Substitutions at the Interface of a Nanobody and a Bacterial Sorting Domain

A binder for this site has to satisfy two kinds of chemistry at once. The target, a type A sorting domain-containing protein of the type IX secretion system (T9SS) from a Bacteroidota bacterium, offers an apolar patch made by Leu28 and Leu29 in a loop and Val56 and Leu58 on strands. Around it lie charged residues: Arg24, Arg35 and Lys71, all positive, and the negative Glu32. Domains of this type mark proteins for export through that secretion system.

Target sequence: MVKIYPNPTHQNLTIEGDNLKTIRITDLLGREVFRKELQPKMSRQQIELPVLHSGVYLYTIHTINDTKSGKLLIE

The binder is a nanobody, a single antibody domain that makes contact mainly through three loops, CDR1, CDR2 and CDR3. Residues are numbered sequentially along each chain.

Starting nanobody sequence: QVQLQESGGGLVQPGGSLRLSCAASGTNLSDNLVGWYRQAPGKERELVASIFGAEYIHYAESVEGRFTISRDNVKNTLYLQMNSLKPEDTAMYYCRDFITESWGQGTQVTVSS

Co-folded model of the target and the binder:
């Protein structure tokens, strides 16, 4: 089970889950605004995003077995 | 396996209309960021329109007011209604799923008298 919080956020994200591989963040223009390799052995990781315009973004998290995605609200 | 299949392209006169379809399998278009790109010969692919869920839609300035993106979640199909077509709209049109980063093979739209 993958959790991402807080949502909404300004720049800080925490990602919880097993076997985490990558996170990508994509804006409504289809541009990838952030990508990071995660550490699969760490079930809880903190990420600082670049400064992004407020709005909705797609997050996509890959694990060894799954892909989890959803809306990330930036404020 | 993700598969995206575009259809509905063709030859049309200026001012005409076409409706493009993108049938998806192996990925679910609902609650996803999906979109249409186009590429004219010698140019880079450019975003035409995108839709994220039910409420977040973006259009390129060059097509705003003329094109409408929509999605049928039951059929898992993305649409692009293209009205008031211009010769400048001539291009190969591609569907994209941003979660899997997948592309379709494209459908050709040609606007010519």
């Amino acid at each position: 089970m993958v959790k991402i919080y807080p949502n909404p956020t300004h720049q800080n994200l925490t990602i919880e889950g097993d076997n985490l591989k990558t996170i990508r963040i994509t804006d409504l223009l289809g541009r990838e605004v952030f990508r990071k390799e995660l550490q699969p052995k760490m079930s809880r990781q903190q990420i600082e995003l670049p400064v992004l315009h407020s709005g909705v973004y797609l997050y996509t998290i890959h694990t060894i077995n799954d892909t989890k995605s959803g809306k990330l609200l930036i404020e | 396996q993700v598969q995206l299949q575009e259809s509905g392209g063709g030859l049309v006169q200026p001012g005409g209309s076409l409706r493009l379809s993108c049938a998806a399998s192996g990925t679910n278009l609902s609650d996803n960021l999906v979109g249409w790109y186009r590429q004219a010969p010698g140019k880079e692919r450019e975003l035409v329109a995108s839709i994220f869920g039910a409420e977040y839609i973006h259009y390129a300035e060059s097509v705003e007011g003329r094109f409408t993106i929509s999605r049928d979640n039951v059929k898992n199909t993305l649409y692009l209604q293209m009205n008031s077509l211009k010769p400048e709209d001539t291009a190969m049109y591609y569907c994209r799923d941003f979660i899997t980063e997948s592309w379709g093979q494209g459908t050709q739209v040609t606007v010519s008298s």

In the starting model, Phe52 and Tyr56 of CDR2 covered much of the apolar patch, while CDR3 ran past target Arg24, where the binder's Glu101 formed salt bridges with Arg24 and Arg35. Structures and outcomes alike are computed: a model's judgement of each predicted interface, not a laboratory measurement, decides whether a candidate is called better or worse. Each candidate below is compared with the parent sequence, the best design up to that point.

The first candidate carried two CDR2 substitutions, Phe52 to Leu and Tyr56 to Leu. Phe52 had packed against target Leu28, Val56, Tyr57, Leu58 and Lys71, and Tyr56 against Leu28, Val56 and Lys71. Predicted affinity was lower, and the parent sequence stayed as it was. Leu52 kept only Leu28 and Lys71, and Leu56 only Leu28 and Val56. Leucine is apolar but lacks a broad aromatic face, which may explain the thinner coverage; the pair does not show which loss mattered more.

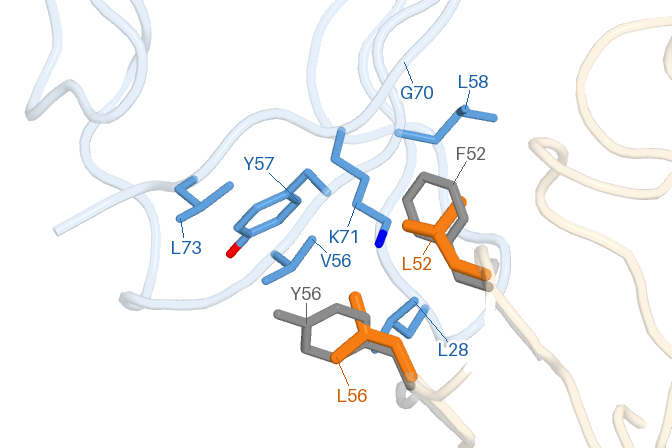
Phe52 to Leu and Tyr56 to Leu, with the old side chains in gray, the new ones in orange and target residues including Leu28, Val56, Leu58 and Lys71 in blue. The close-ups each come from a single predicted structure, whose polar contacts are dashed; a bond that most other predictions lack is treated as absent in the text.

The next candidate changed two neighbors in CDR3, Phe98 to Val and Ile99 to Val. Both residues had hydrogen-bonded to target Arg24 through their own backbone; Phe98 also packed on Gly30, and Ile99 on Leu58 and Ser69. Predicted affinity was higher, so this double variant became the parent sequence. Both backbone hydrogen bonds remained, and Val98 now packed on Thr26 and Leu58. Elsewhere, the side chains of Tyr37 and Arg96 gained hydrogen bonds to the target's backbone, and Glu55 gained a salt bridge with Lys71. A smaller residue at 98 may have let the surfaces settle closer, though the two substitutions were not separated.

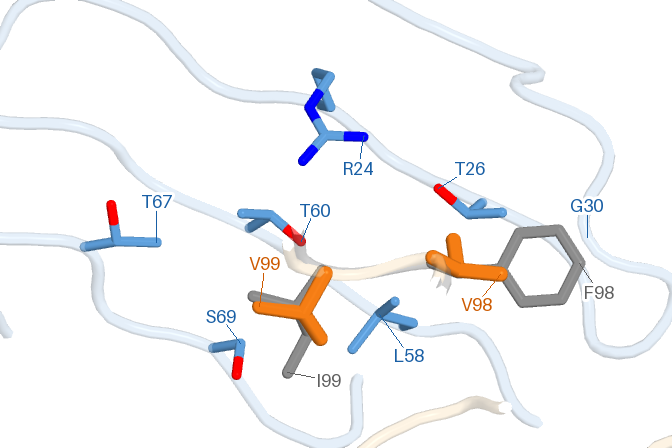
Phe98 to Val and Ile99 to Val, beside target Arg24, Thr26, Gly30, Leu58 and Ser69.

Phe52 to Ile was then tried alone. In the new parent sequence Phe52 packed on target Leu28, Val56, Leu58 and Lys71. Predicted affinity was lower, and the substitution was dropped. Ile52 held on to all of these except Val56, but the Glu55 salt bridge with Lys71 disappeared and Tyr56 no longer packed on Leu28. A branched aliphatic side chain seems a poor stand-in for an aromatic ring here.

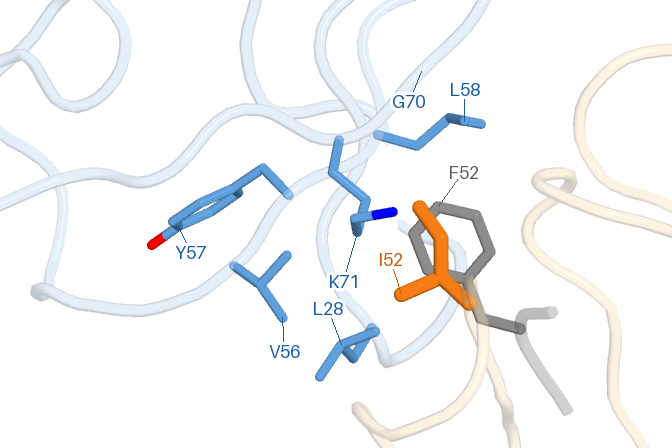
Phe52 to Ile, near target Leu28, Val56, Leu58 and Lys71.

Another pair joined CDR2 and CDR3: Tyr56 to Asp and Val98 to Trp. Tyr56 had covered target Leu28, Val56 and Lys71; Val98 had packed on Thr26 and Leu58 besides its backbone hydrogen bond to Arg24. Predicted affinity was much lower, and the parent sequence was retained. The model could not place this variant with confidence, so it offers no new contacts to read. Aspartate gives up an aromatic surface and tryptophan adds considerable bulk; either could be to blame.

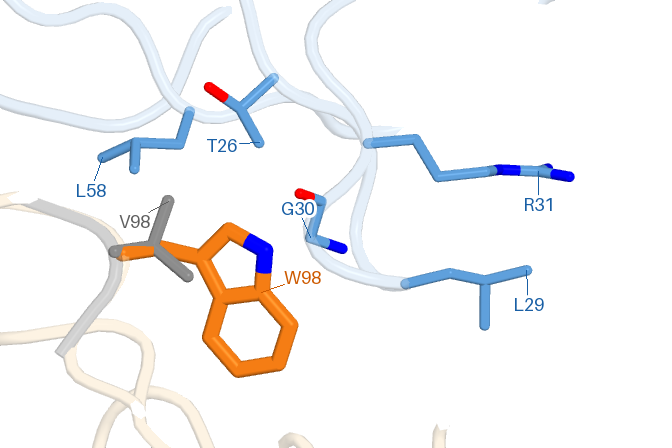
Val98 to Trp, laid onto the earlier design's pose, near target Thr26, Leu29, Gly30 and Leu58.

His58 to Tyr, in CDR2, was combined with Val99 to Ile, in CDR3. His58 had packed on target Leu29, and Val99 on Leu58 and Ser69 alongside its backbone hydrogen bond to Arg24. Predicted affinity was essentially unchanged, and the pair was not carried forward. Both new residues repeated the contacts of the old ones, although Tyr37 lost its hydrogen bond to the backbone of Leu29. Valine and isoleucine are both branched and apolar, so it is plausible that either serves at 99.

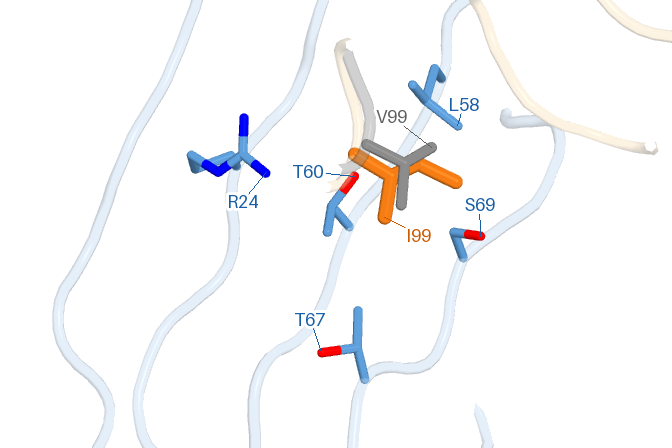
Val99 to Ile, near target Arg24, Leu58 and Ser69.

Tyr56 to Leu now stood by itself. The tyrosine packed on target Leu28, Val56 and Lys71. For this candidate, predicted affinity was lower, and Tyr56 remained. Leu56 packed on Val56 alone. With no second substitution to confuse matters, the loss probably reflects the missing aromatic surface.

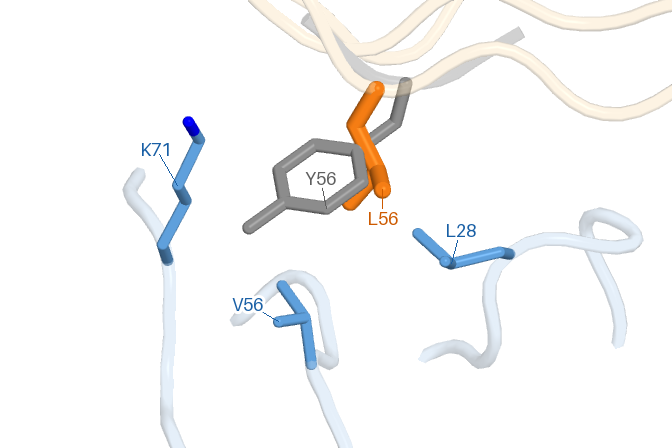
Tyr56 to Leu, near target Leu28, Val56 and Lys71.

Phe52 to Tyr kept the ring and added a hydroxyl group. Phe52 had packed on target Leu28, Val56, Leu58 and Lys71. Predicted affinity was higher, and Tyr52 entered the parent sequence. The listed contacts do not explain this: Tyr52 packed only on Leu28 and Leu58, and the Glu55 salt bridge with Lys71 was lost. One possibility is that the hydroxyl suits a position where apolar and charged groups lie close together.

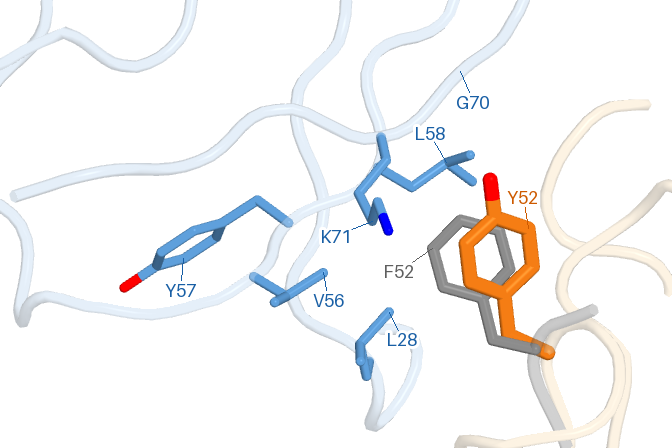
Phe52 to Tyr, near target Leu28, Val56, Leu58 and Lys71.

Two CDR2 substitutions followed, Ser50 to Lys and Tyr52 to His. The side chain of Ser50 had hydrogen-bonded to the backbone of target Leu28, while Tyr52 packed on Leu28 and Leu58. Predicted affinity was much lower, leaving the parent sequence in place. No reliable pose emerged. Lysine brings length and positive charge where a small polar group had fitted, a likely source of trouble, but the histidine may have contributed.

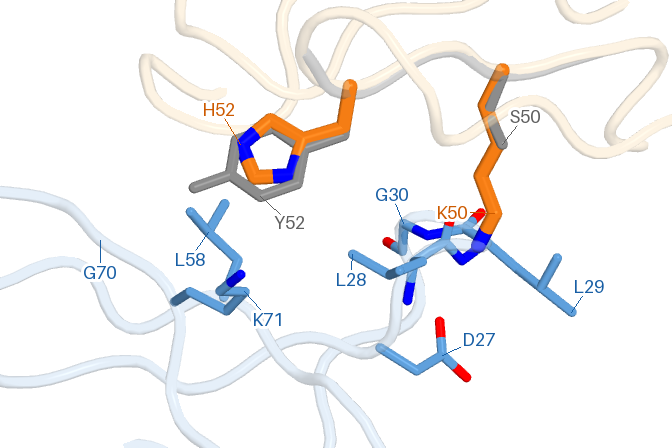
Ser50 to Lys and Tyr52 to His, laid onto the earlier design's pose, near target Leu28, Leu58 and Lys71.

Ser30 to Gly altered CDR1 at a residue with no steady contact with the target. Predicted affinity was about the same, and the serine was kept. Gly30 made no steady contact either, which fits a position outside the working interface.

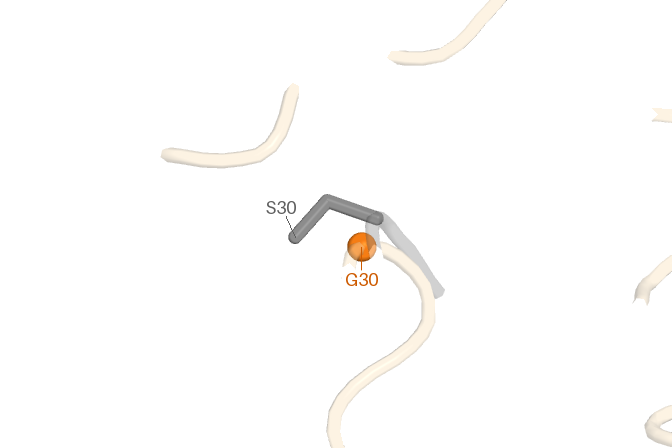
Ser30 to Gly, with no target residue close enough to be drawn.

Asn32 to Gly in CDR1 was paired with Val99 to Asp in CDR3. Asn32 had touched target Ser69 only lightly; Val99 packed on Ser69 and hydrogen-bonded through its backbone to Arg24. Predicted affinity was much lower, and neither substitution was adopted. The pose was too uncertain to interpret. A negative charge in place of an apolar side chain is the more obvious suspect, but the glycine leaves the case open.

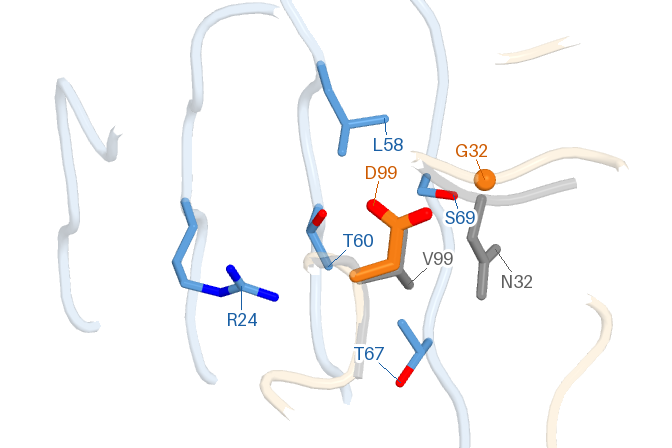
Val99 to Asp and Asn32 to Gly, laid onto the earlier design's pose, near target Arg24, Leu58 and Ser69.

Tyr52 to Leu returned to the center of CDR2, where the tyrosine packed on target Leu28 and Leu58. Predicted affinity was lower, so Tyr52 stayed. Leu52 touched Leu28 and Lys71 but no longer Leu58. Again an aliphatic side chain seems to have replaced the ring poorly.

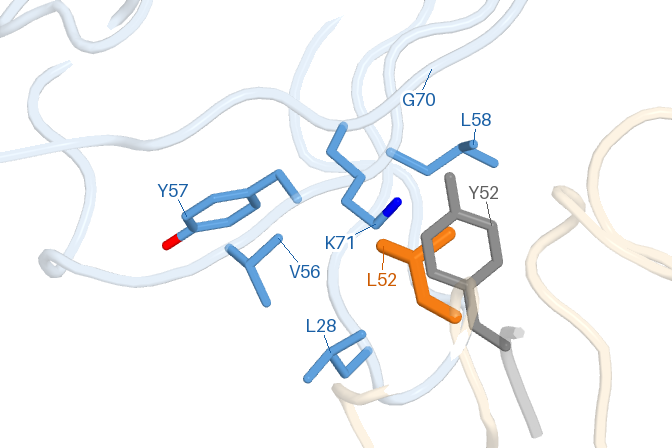
Tyr52 to Leu, near target Leu28, Leu58 and Lys71.

His58 to Tyr was next tested alone, at a residue that packed on target Leu29. Predicted affinity did not change appreciably, and the parent sequence kept its histidine. Tyr58 packed on the same leucine, so both rings appear able to fill this role.

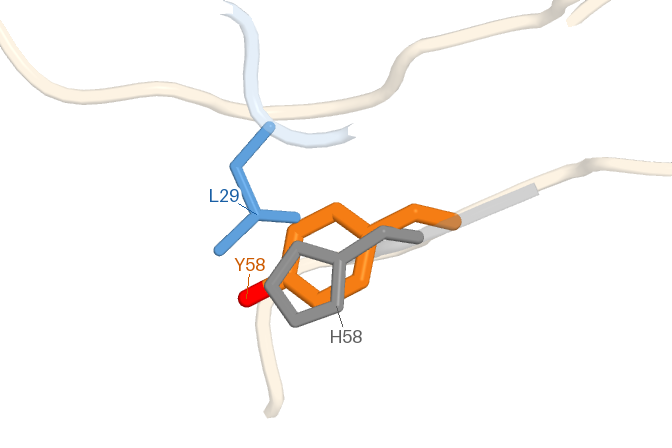
His58 to Tyr, near target Leu29.

Tyr52 to Ile was joined by Glu101 to Gln in CDR3. Tyr52 packed on target Leu28 and Leu58; Glu101 formed salt bridges with Arg24 and Arg35, despite lying near the like-charged Glu32. Predicted affinity was much lower, and the parent sequence stood. Ile52 reached Val56, Leu58 and Lys71, but Gln101 only grazed the two arginines, and Val98 lost its backbone hydrogen bond to Arg24. Neutral glutamine cannot form a salt bridge, a probable part of the loss, though its share cannot be separated from that of isoleucine.

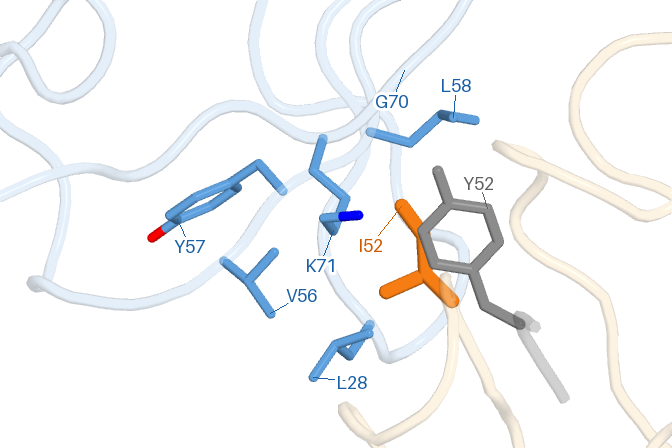
Tyr52 to Ile, near target Leu28, Val56, Leu58 and Lys71.

The following candidate combined Tyr52 to Val with Val98 to Gln. Tyr52 packed on target Leu28 and Leu58, and Val98 on Thr26 and Gly30, with a backbone hydrogen bond to Arg24. Predicted affinity was much lower, and both parent residues remained. Without a dependable pose, the contacts cannot say which change did the damage.

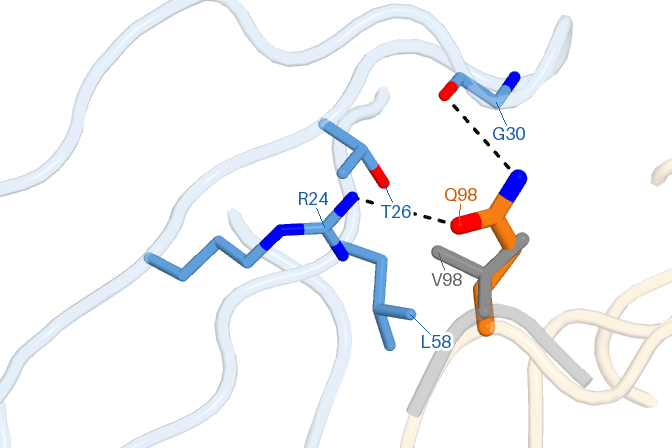
Val98 to Gln, near target Arg24, Thr26, Gly30 and Leu58.

Tyr52 to Val alone helped to untangle that pair. The same contacts with target Leu28 and Leu58 were at stake. Predicted affinity was again much lower, and Tyr52 was retained. The pose was again unreliable, but valine by itself was evidently enough for a large loss, perhaps because it is small and has no ring. The effect of Gln98 therefore remains unknown.

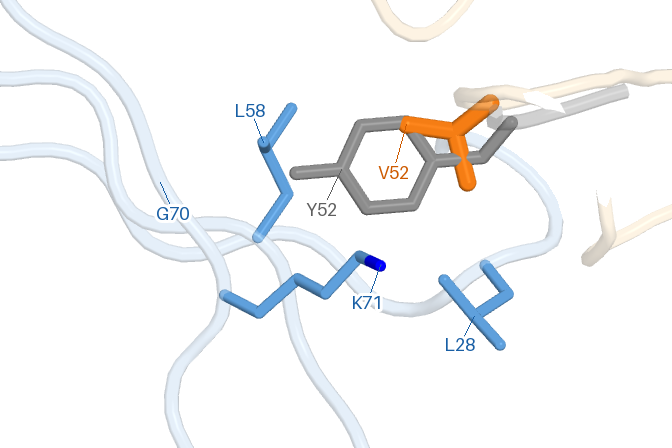
Tyr52 to Val, near target Leu28, Leu58 and Lys71.

Tyr56 to Leu reappeared together with Val99 to Asn. Tyr56 packed on target Leu28, Val56 and Lys71; Val99 packed on Ser69 and held Arg24 through its backbone. Predicted affinity was much lower, and the pair was set aside. Leu56 now only brushed Leu28. Asn99 kept the backbone hydrogen bond and packed on Leu58, while Tyr52 lost its own contact with that leucine. Since leucine at 56 had already been unfavorable alone, polar asparagine may have deepened the loss.

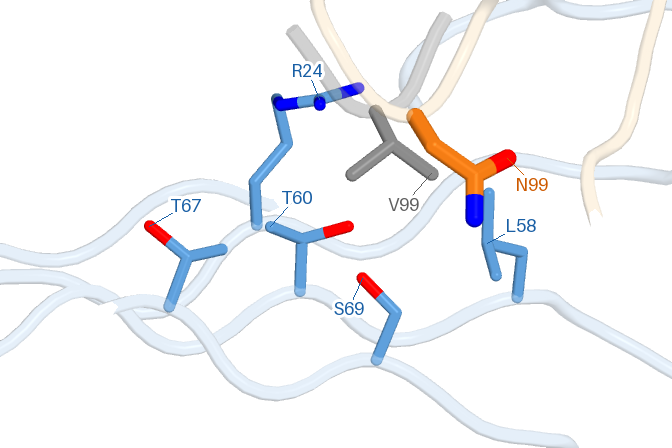
Val99 to Asn, near target Arg24, Leu58 and Ser69.

Leu33 to Ile in CDR1 accompanied Arg96 to Ile in CDR3. Leu33 packed on target Leu28 and Leu58, and the side chain of Arg96 hydrogen-bonded to the backbone of Gly30. Predicted affinity was much lower, and the parent sequence was unchanged. No trustworthy pose was available. Isoleucine cannot replace arginine's side-chain hydrogen bond, which is a reasonable partial explanation, but the change at 33 was not tested separately.

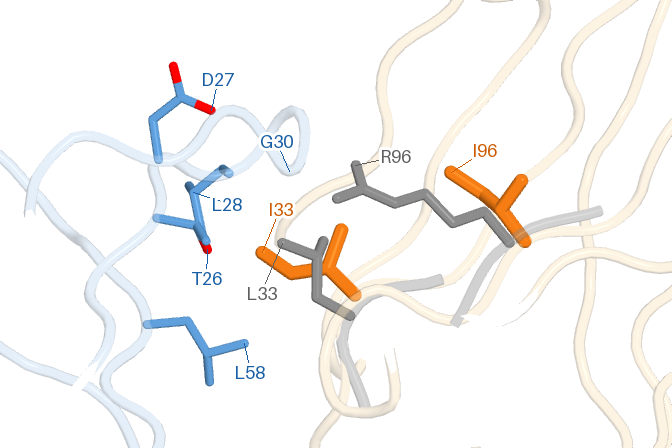
Leu33 to Ile and Arg96 to Ile, near target Leu28, Gly30 and Leu58.

The last candidate paired His58 to Tyr with Val99 to Thr. His58 packed on target Leu29; Val99 packed on Ser69 and hydrogen-bonded through its backbone to Arg24. Predicted affinity was lower, and the parent sequence was kept. Tyr58 still packed on Leu29, and Thr99 kept the backbone hydrogen bond but not the packing on Ser69. As Tyr58 alone had made little difference, the more polar threonine is the likelier cause.

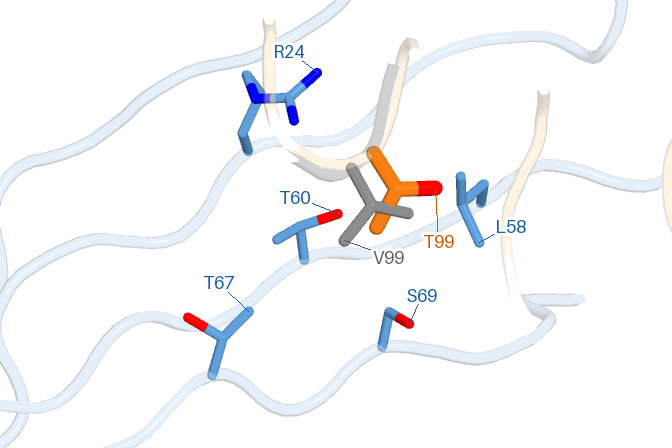
Val99 to Thr, near target Arg24, Leu58 and Ser69.

The best design overall was therefore the parent sequence reached with Phe52 to Tyr, which also carried Phe98 to Val and Ile99 to Val. Its predicted affinity was much higher than that of the starting nanobody, although the model was only moderately confident in the interface.

Final nanobody sequence: QVQLQESGGGLVQPGGSLRLSCAASGTNLSDNLVGWYRQAPGKERELVASIYGAEYIHYAESVEGRFTISRDNVKNTLYLQMNSLKPEDTAMYYCRDVVTESWGQGTQVTVSS

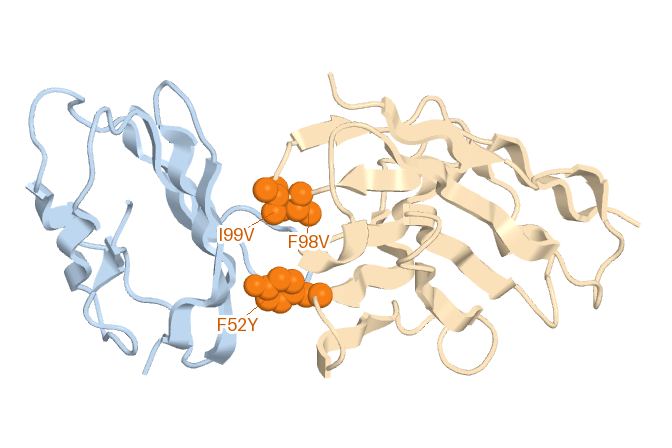
The whole final complex, with the target in pale blue, the binder in pale orange and the side chains that differ from the start as orange spheres.

Taken together, the predictions favor a binder that lays aromatic side chains over the target's apolar patch. Position 52 is the clearest case: tyrosine was preferred to phenylalanine, and leucine, isoleucine and valine were all unfavorable wherever they were tried. Position 56 also favors tyrosine over leucine. At 58, histidine and tyrosine appear interchangeable against Leu29.

In CDR3, position 99 favors a branched apolar residue, either valine or isoleucine; threonine was probably unfavorable, and asparagine and aspartate appeared only in pairs that fared badly. Valine at 98 belongs to the favored design, but its own contribution was never isolated, nor were the effects of tryptophan and glutamine there. Backbone hydrogen bonds from 98 and 99 to Arg24 are worth preserving, though keeping them did not rescue a poor side chain at 99.

The polar contacts call for more caution. It is sensible to keep a small hydrogen-bonding residue at 50, arginine at 96 and a negative charge at 101 facing Arg24 and Arg35, but each was changed only alongside another residue. The same doubt applies to leucine at 33. What the predictions advise against most clearly is trading the aromatic residues at 52 and 56 for aliphatic ones; position 30, by contrast, tolerated glycine and offers little leverage.